The target was Rpl35a from Apansporoblastina, possibly a single domain of it: MSCELLEKTTIKGTFVSHRRGQRRLHPKQAILTIDNVYSKDSAEKYLKNAVLFTYTRPEGEVVRIQGRIMAVHGNKGAVRATFERNLNPKAMGQRVFIKLYKVEE

The starting binder was a nanobody, numbered sequentially along its chain: QVQLQESGGGLVQSGGSLRLSCAASRNSYFLLYMGWYRQAPGNQRELVASIDINGKTYYVDSVKGRFTISRDIAENTVYLQMNSLNPEDTAVYYCKGVWDYYDRLEPYWGKGTQVTVSS

Predicted starting complex, target first:
């Protein structure tokens, strides 16, 4: 399968919550679930993958917030991701799109 | 580059129907949004209907219940079914698509197709 074909394909997930810390000196992490991923071992395959959160404003403007999967969260397939801007808590329950390519820091 | 080609415009009598199509050229980008816009002479281009990657649709109030947007992912094509047309729907209809590619959005417009509704 070519690299171009893989870039057209995404895996769906869901923004569940923010990871809480006592003090923030770095961007907040978001907890995501990934469709059809239910174990820690399966989730590890997505480390460093790019993640997209997107929505459309009234008037048709598309908003794009890119993130990166940083770590596995728990042992039931959830992951933690950082996004270029913190996701709005009102977006909990909305879809994210995991890209099939990795992003290096 | 993505190229968008509209088709299906033309002349129709009031009360009639038309189906607009917008075919996107093959590309390696991830499609986030497709929308139909229209512009009558002397007016600003307005958003008529859209559908995004989440399946969320929008219709301007003047076309609700009469127009339906749909998408064929396999053919990389978006459609606008326009029913119960009236002369106020007369305009050039433009297709817009917005794609995601790595760190940027890539918007593209079609060249437009004329829709004329006679009384």
């Amino acid at each position: 399968m070519s690299c171009e074909l893989l870039e057209k394909t995404t895996i769906k997930g869901t923004f569940v919550s923010h990871r809480r810390g006592q003090r923030r000196l770095h961007p907040k992490q978001a907890i995501l679930t990934i469709d059809n991923v239910y174990s820690k071992d399966s989730a590890e395959k997505y480390l460093k993958n790019a993640v997209l959160f997107t929505y459309t404003r009234p008037e048709g403007e598309v908003v794009r917030i890119q993130g990166r999967i940083m770590a596995v969260h728990g042992n039931k397939g959830a992951v933690r991701a950082t996004f270029e801007r913190n996701l709005n808590p009102k977006a909990m329950g909305q879809r994210v799109f995991i890209k099939l390519y990795k992003v290096e820091e | 580059q993505v190229q968008l080609q509209e088709s299906g415009g033309g002349l129709v009598q009031s009360g009639g129907s038309l189906r607009l199509s917008c075919a996107a050229s093959r590309n390696s980008y991830f499609l986030l949004y497709m929308g139909w816009y229209r512009q009558a002479p002397g007016n600003q281009r307005e958003l008529v209907a859209s559908i995004d990657i989440n399946g969320k649709t929008y219709y301007v109030d003047s076309v609700k219940g009469r127009f339906t947007i749909s998408r064929d992912i396999a053919e990389n094509t978006v459609y606008l079914q326009m029913n119960s047309l009236n002369p106020e729907d007369t305009a050039v209809y433009y297709c817009k698509g917005v794609w995601d590619y790595y760190d940027r959005l890539e918007p593209y417009w079609g060249k437009g197709t004329q829709v004329t509704v006679s009384s």

The site centred on target strands bearing L52, T54, T56, V62, R64 and F97, with K99 and T10 in loops and a helix containing E7 and K8. The nanobody approached it with all three CDRs. Structures and binding changes alike were computed predictions, not observations. Every change was made in the binder, and each variant was compared with the reference, the best design up to that point.

## Variant 1: CDR3

L105->F was predicted to be harmful. Leucine had rested against target V62 and R64. The larger ring also reached target L52, but the pose moved and binder D100 lost its salt bridge to R64, which may have outweighed the added contact.

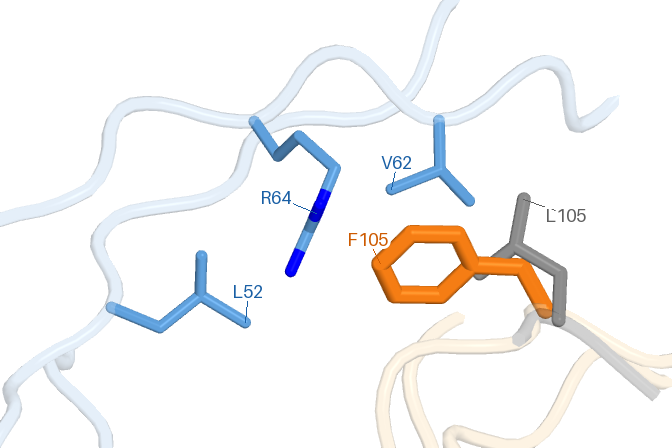
L105->F near target L52, V62 and R64, with the old binder overlaid on the new pose (old side chain gray, new orange, target blue). Here and below, any dashes link polar atoms that lie close in one sampled model; the description keeps to bonds found in a majority of the models.

## Variant 2: CDR1

N27->Q/Y29->V was predicted to bind much worse, and no reliable pose emerged. Binder N27 had only grazed target K8, and Y29 had no stable contact, so the contacts did not explain the loss.

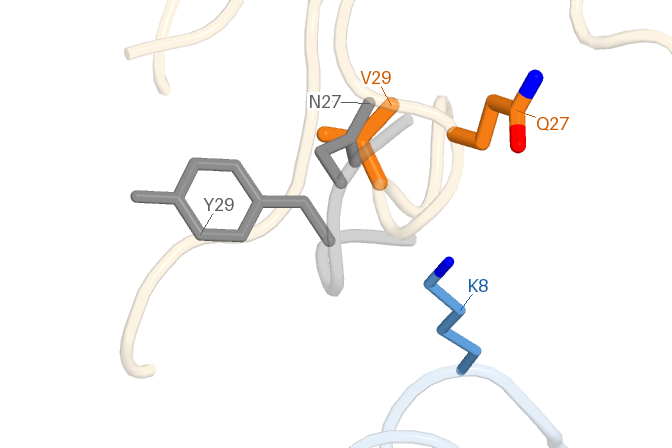
N27->Q/Y29->V overlaid on the earlier pose, beside target K8.

## Variant 3: CDR3

Y102->P was predicted to be beneficial and became the reference. Tyrosine had lain against target Y101, with its backbone hydrogen-bonded to target R64. Proline only brushed R64 and Q66, but binder Y101 now made a backbone bond to R64, and binder L32 gained target T54. Proline's rigidity may have favored this loop arrangement.

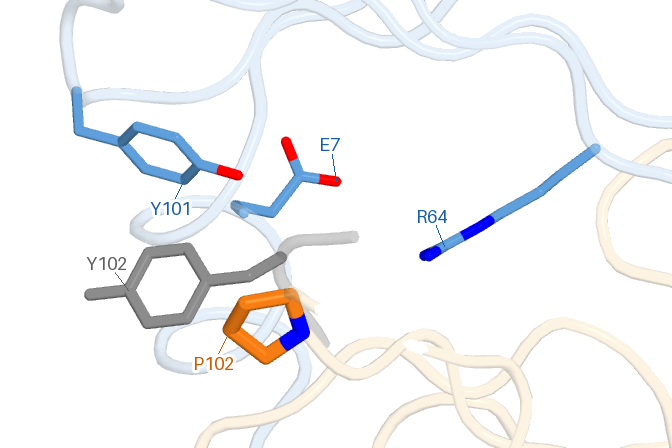
Y102->P with target E7, R64 and Y101.

## Variant 4: CDR1

L32->T was predicted to be strongly deleterious, leaving no dependable pose. Leucine had packed against target T54 and V62, and the shorter, more polar threonine probably could not cover that surface.

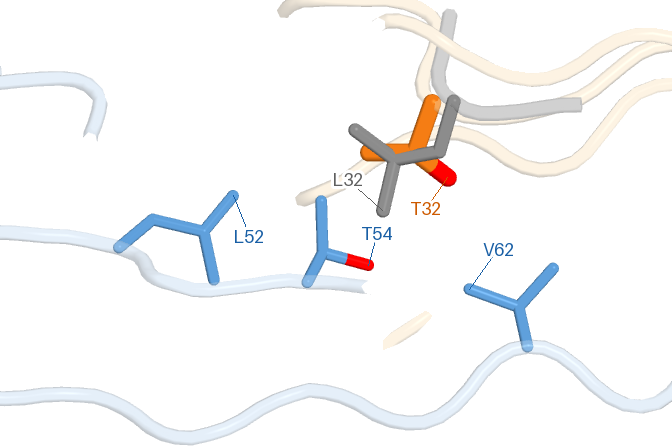
L32->T with target L52, T54 and V62.

## Variant 5: CDR1 and CDR2

With Y33->F/D52->G, the modelled interaction got much weaker and the binder could not be placed reliably. Y33 had covered target T56, G60 and V62, while D52 had hydrogen-bonded to T56. Losing the hydroxyl, the carboxylate or both could have been responsible.

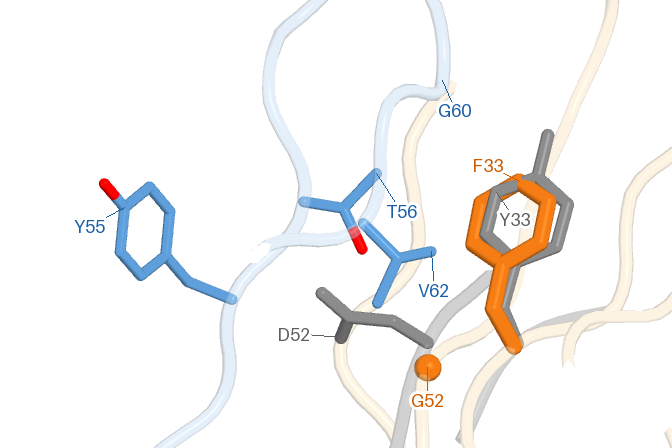
Y33->F/D52->G with target Y55, T56, G60 and V62.

## Variant 6: CDR1 and CDR3

The predicted effect of F30->D/L105->T was negative. Aspartate traded the ring's packing on target F97 for a salt bridge with K99, while threonine kept target R64 but lost V62. The new charge pair apparently did not offset the lost hydrophobic contacts.

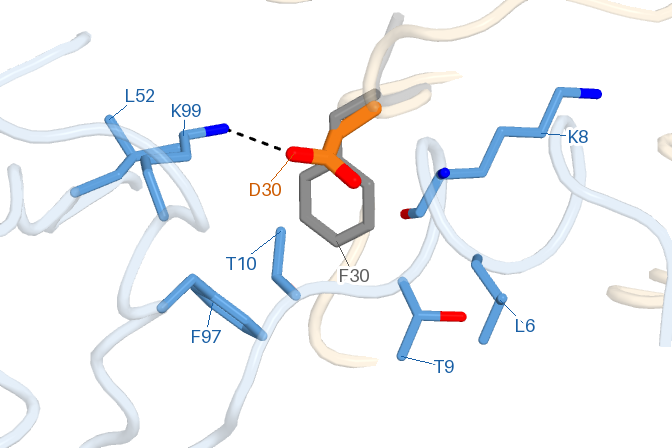
F30->D with target residues including T10, F97 and K99.

## Variant 7: CDR2

K56->G was predicted to bind worse. The binder's lysine had scarcely reached target T56, and glycine made no lasting contact. The pose shifted, perhaps because glycine loosened the loop.

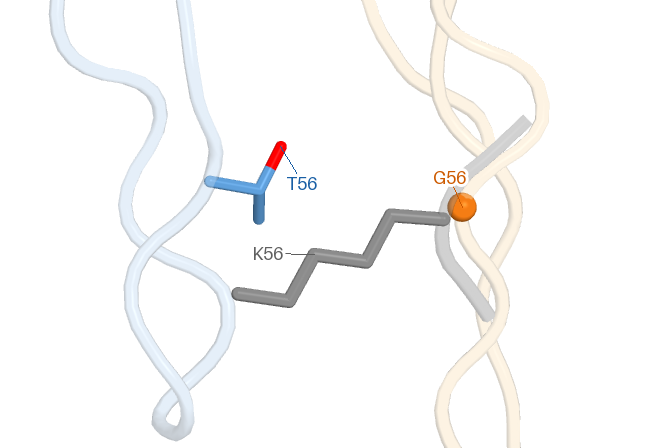
K56->G beside target T56.

## Variant 8: CDR1 and CDR2

R26->K/D52->G was predicted to be very harmful and gave no trustworthy pose. R26 had no stable contact in the reference, whereas glycine again removed the side chain that bonded to target T56. That made D52->G the likelier cause, although it was never tested alone.

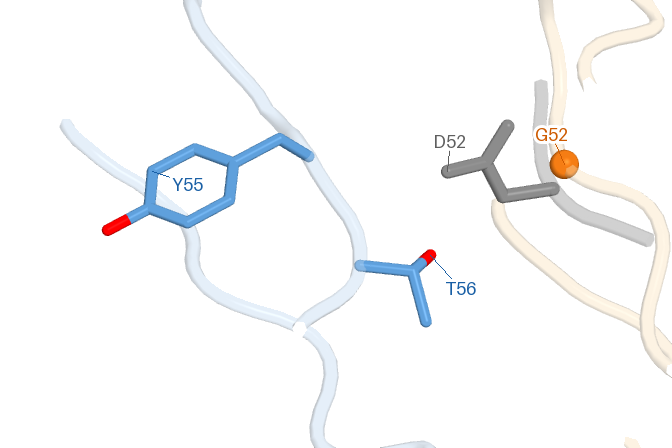
D52->G with target Y55 and T56.

## Variant 9: CDR1 and CDR2

F30->L/G55->D was predicted to be helpful, and both changes were carried forward. Position 30 moved from target T10 and F97 to L6 and E7, and binder I53 also reached E7. Position 55 had no steady contact before or after. Leucine may have fitted better beside the helix, but the two contributions could not be separated.

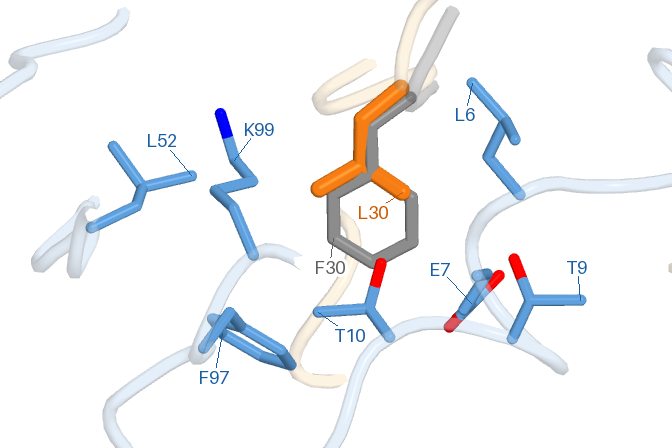
F30->L with target residues including L6, E7, T10 and F97.

## Variant 10: CDR3

V98->Y/P102->Q was predicted to bind far worse. Valine had packed against target V62, but tyrosine met target L5 in a different pose, and glutamine only skimmed target Y101. Added bulk, loss of proline's rigidity or both may have upset the original fit.

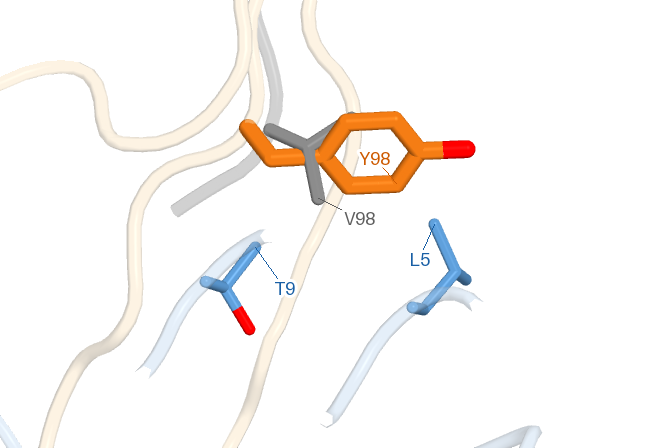
V98->Y near target L5 and T9, with the old binder overlaid on the new pose.

## Variant 11: CDR3

The modelled interaction got weaker with P102->Q/L105->D. Glutamine made no stable contact, while aspartate kept target V62 and formed a salt bridge with R64. However, the pose shifted, taking binder L32 off target T54 and binder Y33 off V62. That lost packing may have cost more than the bridge supplied.

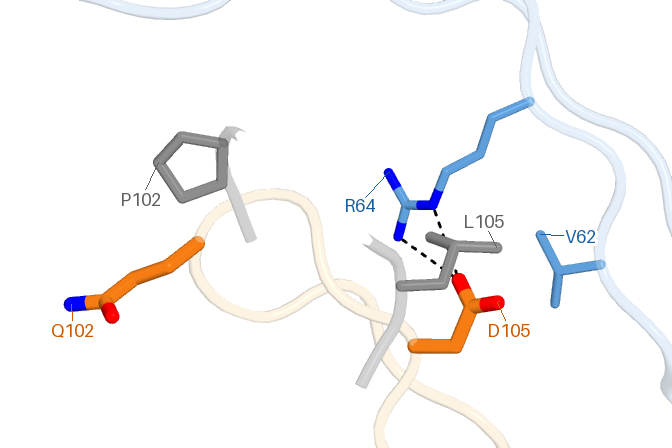
P102->Q/L105->D with target V62 and R64.

## Variant 12: CDR3

D100->W was predicted to be strongly deleterious. Aspartate had formed salt bridges with target R64 and K99. Tryptophan packed against both, and against target L52, in a shifted pose, but could not balance their positive charge.

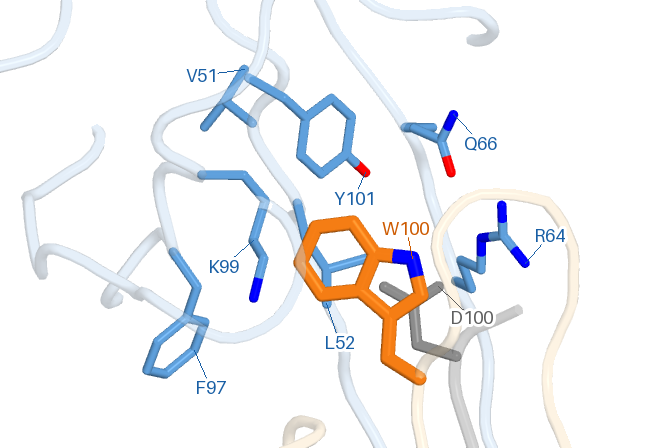
D100->W with target residues including L52, R64 and K99.

## Variant 13: CDR1

L30->T/L32->M had a strongly negative predicted effect. Threonine touched target T10 instead of L6 and E7, and binder I53 also lost E7. Methionine kept target T54 and V62 and added L52. Withdrawal from the helix was a plausible cause, though neither change was isolated.

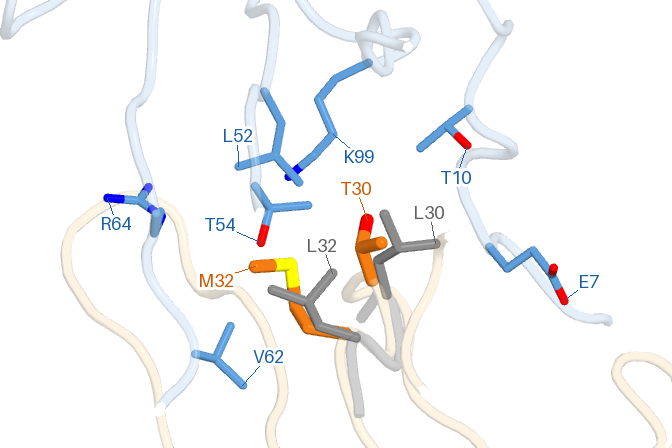
L30->T/L32->M with target residues including E7, T10, L52, T54 and V62.

## Variant 14: CDR2

Y58->F was predicted to be neutral and was not kept. Either ring only grazed target P58, suggesting that the hydroxyl mattered little. Binder L30 and I53 lost target E7 without evident cost, so that contact alone was unlikely to explain the previous result.

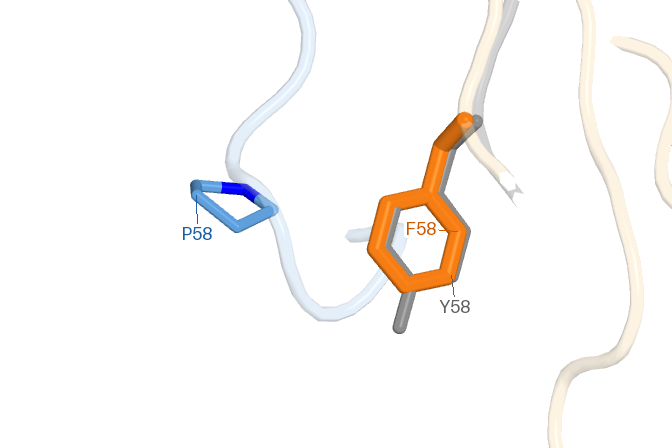
Y58->F beside target P58.

## Variant 15: CDR2

D52->N was predicted to be harmless, and the reference stayed as it was. Asparagine preserved the hydrogen bond to target T56, suggesting that this position needed a polar partner for the threonine more than a negative charge.

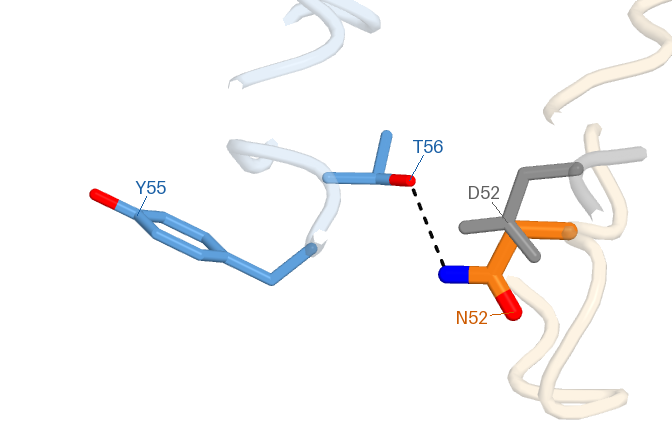
D52->N with target Y55 and T56.

## Variant 16: CDR3

D100->A was predicted to bind much worse, with no reliable pose. Alanine removed the carboxylate that had paired with target R64 and K99. Since a small and a large uncharged replacement both fared badly, the charge was probably what mattered.

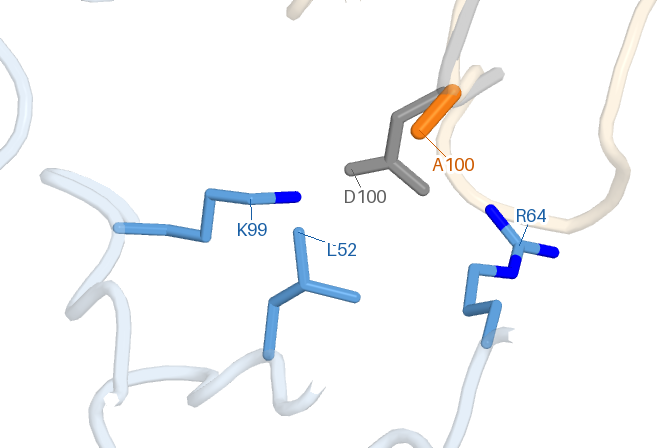
D100->A overlaid on the earlier pose, with target L52, R64 and K99.

## Variant 17: CDR2

N54->Y/Y58->L was predicted to be harmful. Tyrosine retained asparagine's bond to the target T54 backbone and its packing on F97, and added a bond to the R95 backbone. Leucine settled against target P58. Yet binder D52 lost its hold on target T56, which may have outweighed these gains.

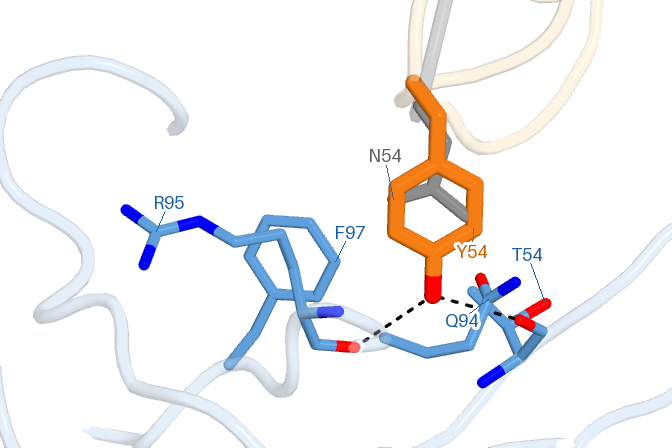
N54->Y with target T54, Q94, R95 and F97.

## Variant 18: CDR1

Y33->R weakened the modelled interaction. Arginine still lay against target G60 and V62 and bonded to the G60 backbone, but lost the packing on T56. A flat ring seemed to suit this surface better than a flexible, charged chain.

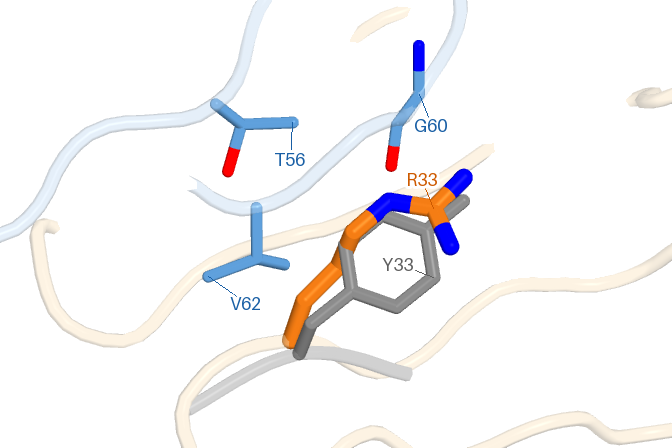
Y33->R with target T56, G60 and V62.

## Variant 19: CDR3

The predicted effect of W99->Y was positive, and it was kept. Neither residue contacted the target steadily, so the benefit was probably indirect. The pose shifted: binder S28 packed against target E4 and formed a backbone-to-backbone hydrogen bond with K8, while binder L30 moved from target E7 to K8.

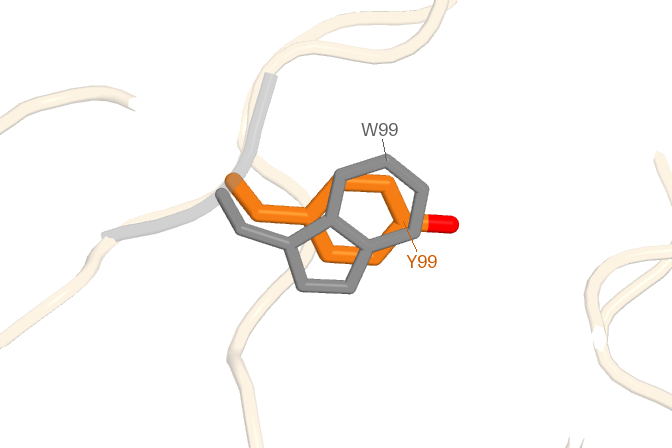
W99->Y, with no target residue near enough to be drawn.

## The resulting design

The best design combined F30->L/G55->D/W99->Y/Y102->P. It had a confidently modelled interface and was predicted to bind far better than the start.

Its sequence was: QVQLQESGGGLVQSGGSLRLSCAASRNSYLLLYMGWYRQAPGNQRELVASIDINDKTYYVDSVKGRFTISRDIAENTVYLQMNSLNPEDTAVYYCKGVYDYPDRLEPYWGKGTQVTVSS

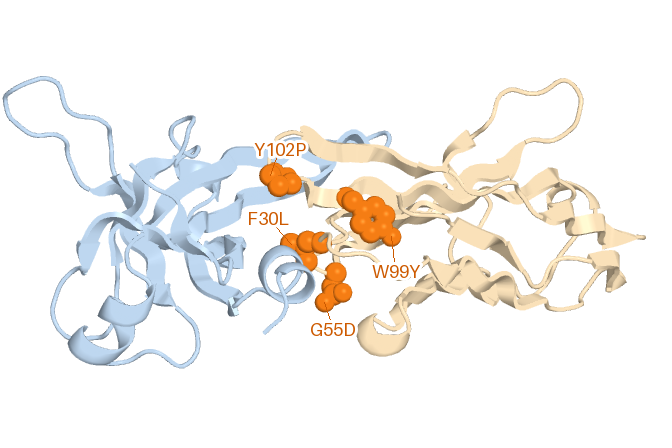
The final complex, with the target pale blue, the binder pale orange and the changed side chains as orange spheres.

## What the predictions favored

The predictions favored an acidic side chain at binder position 100, facing target R64 and K99. Around target V62 they favored hydrophobic cover of the original size, from binder L32, Y33, V98 and L105. Target T56 was best served by a hydrogen-bonding aspartate or asparagine at binder position 52, and target F97 was covered by binder I53 and N54.

The favored changes appeared to work by adjusting the fit around this core: proline at 102, tyrosine at 99, and leucine at 30 together with aspartate at 55, leaving CDR1 against the target helix. The predictions argued against removing the charge at 100, shortening L32, enlarging L105, or placing arginine at 33 or glycine at 56, and probably against glycine at 52. New salt bridges or extra packing brought no predicted benefit when they displaced these core contacts.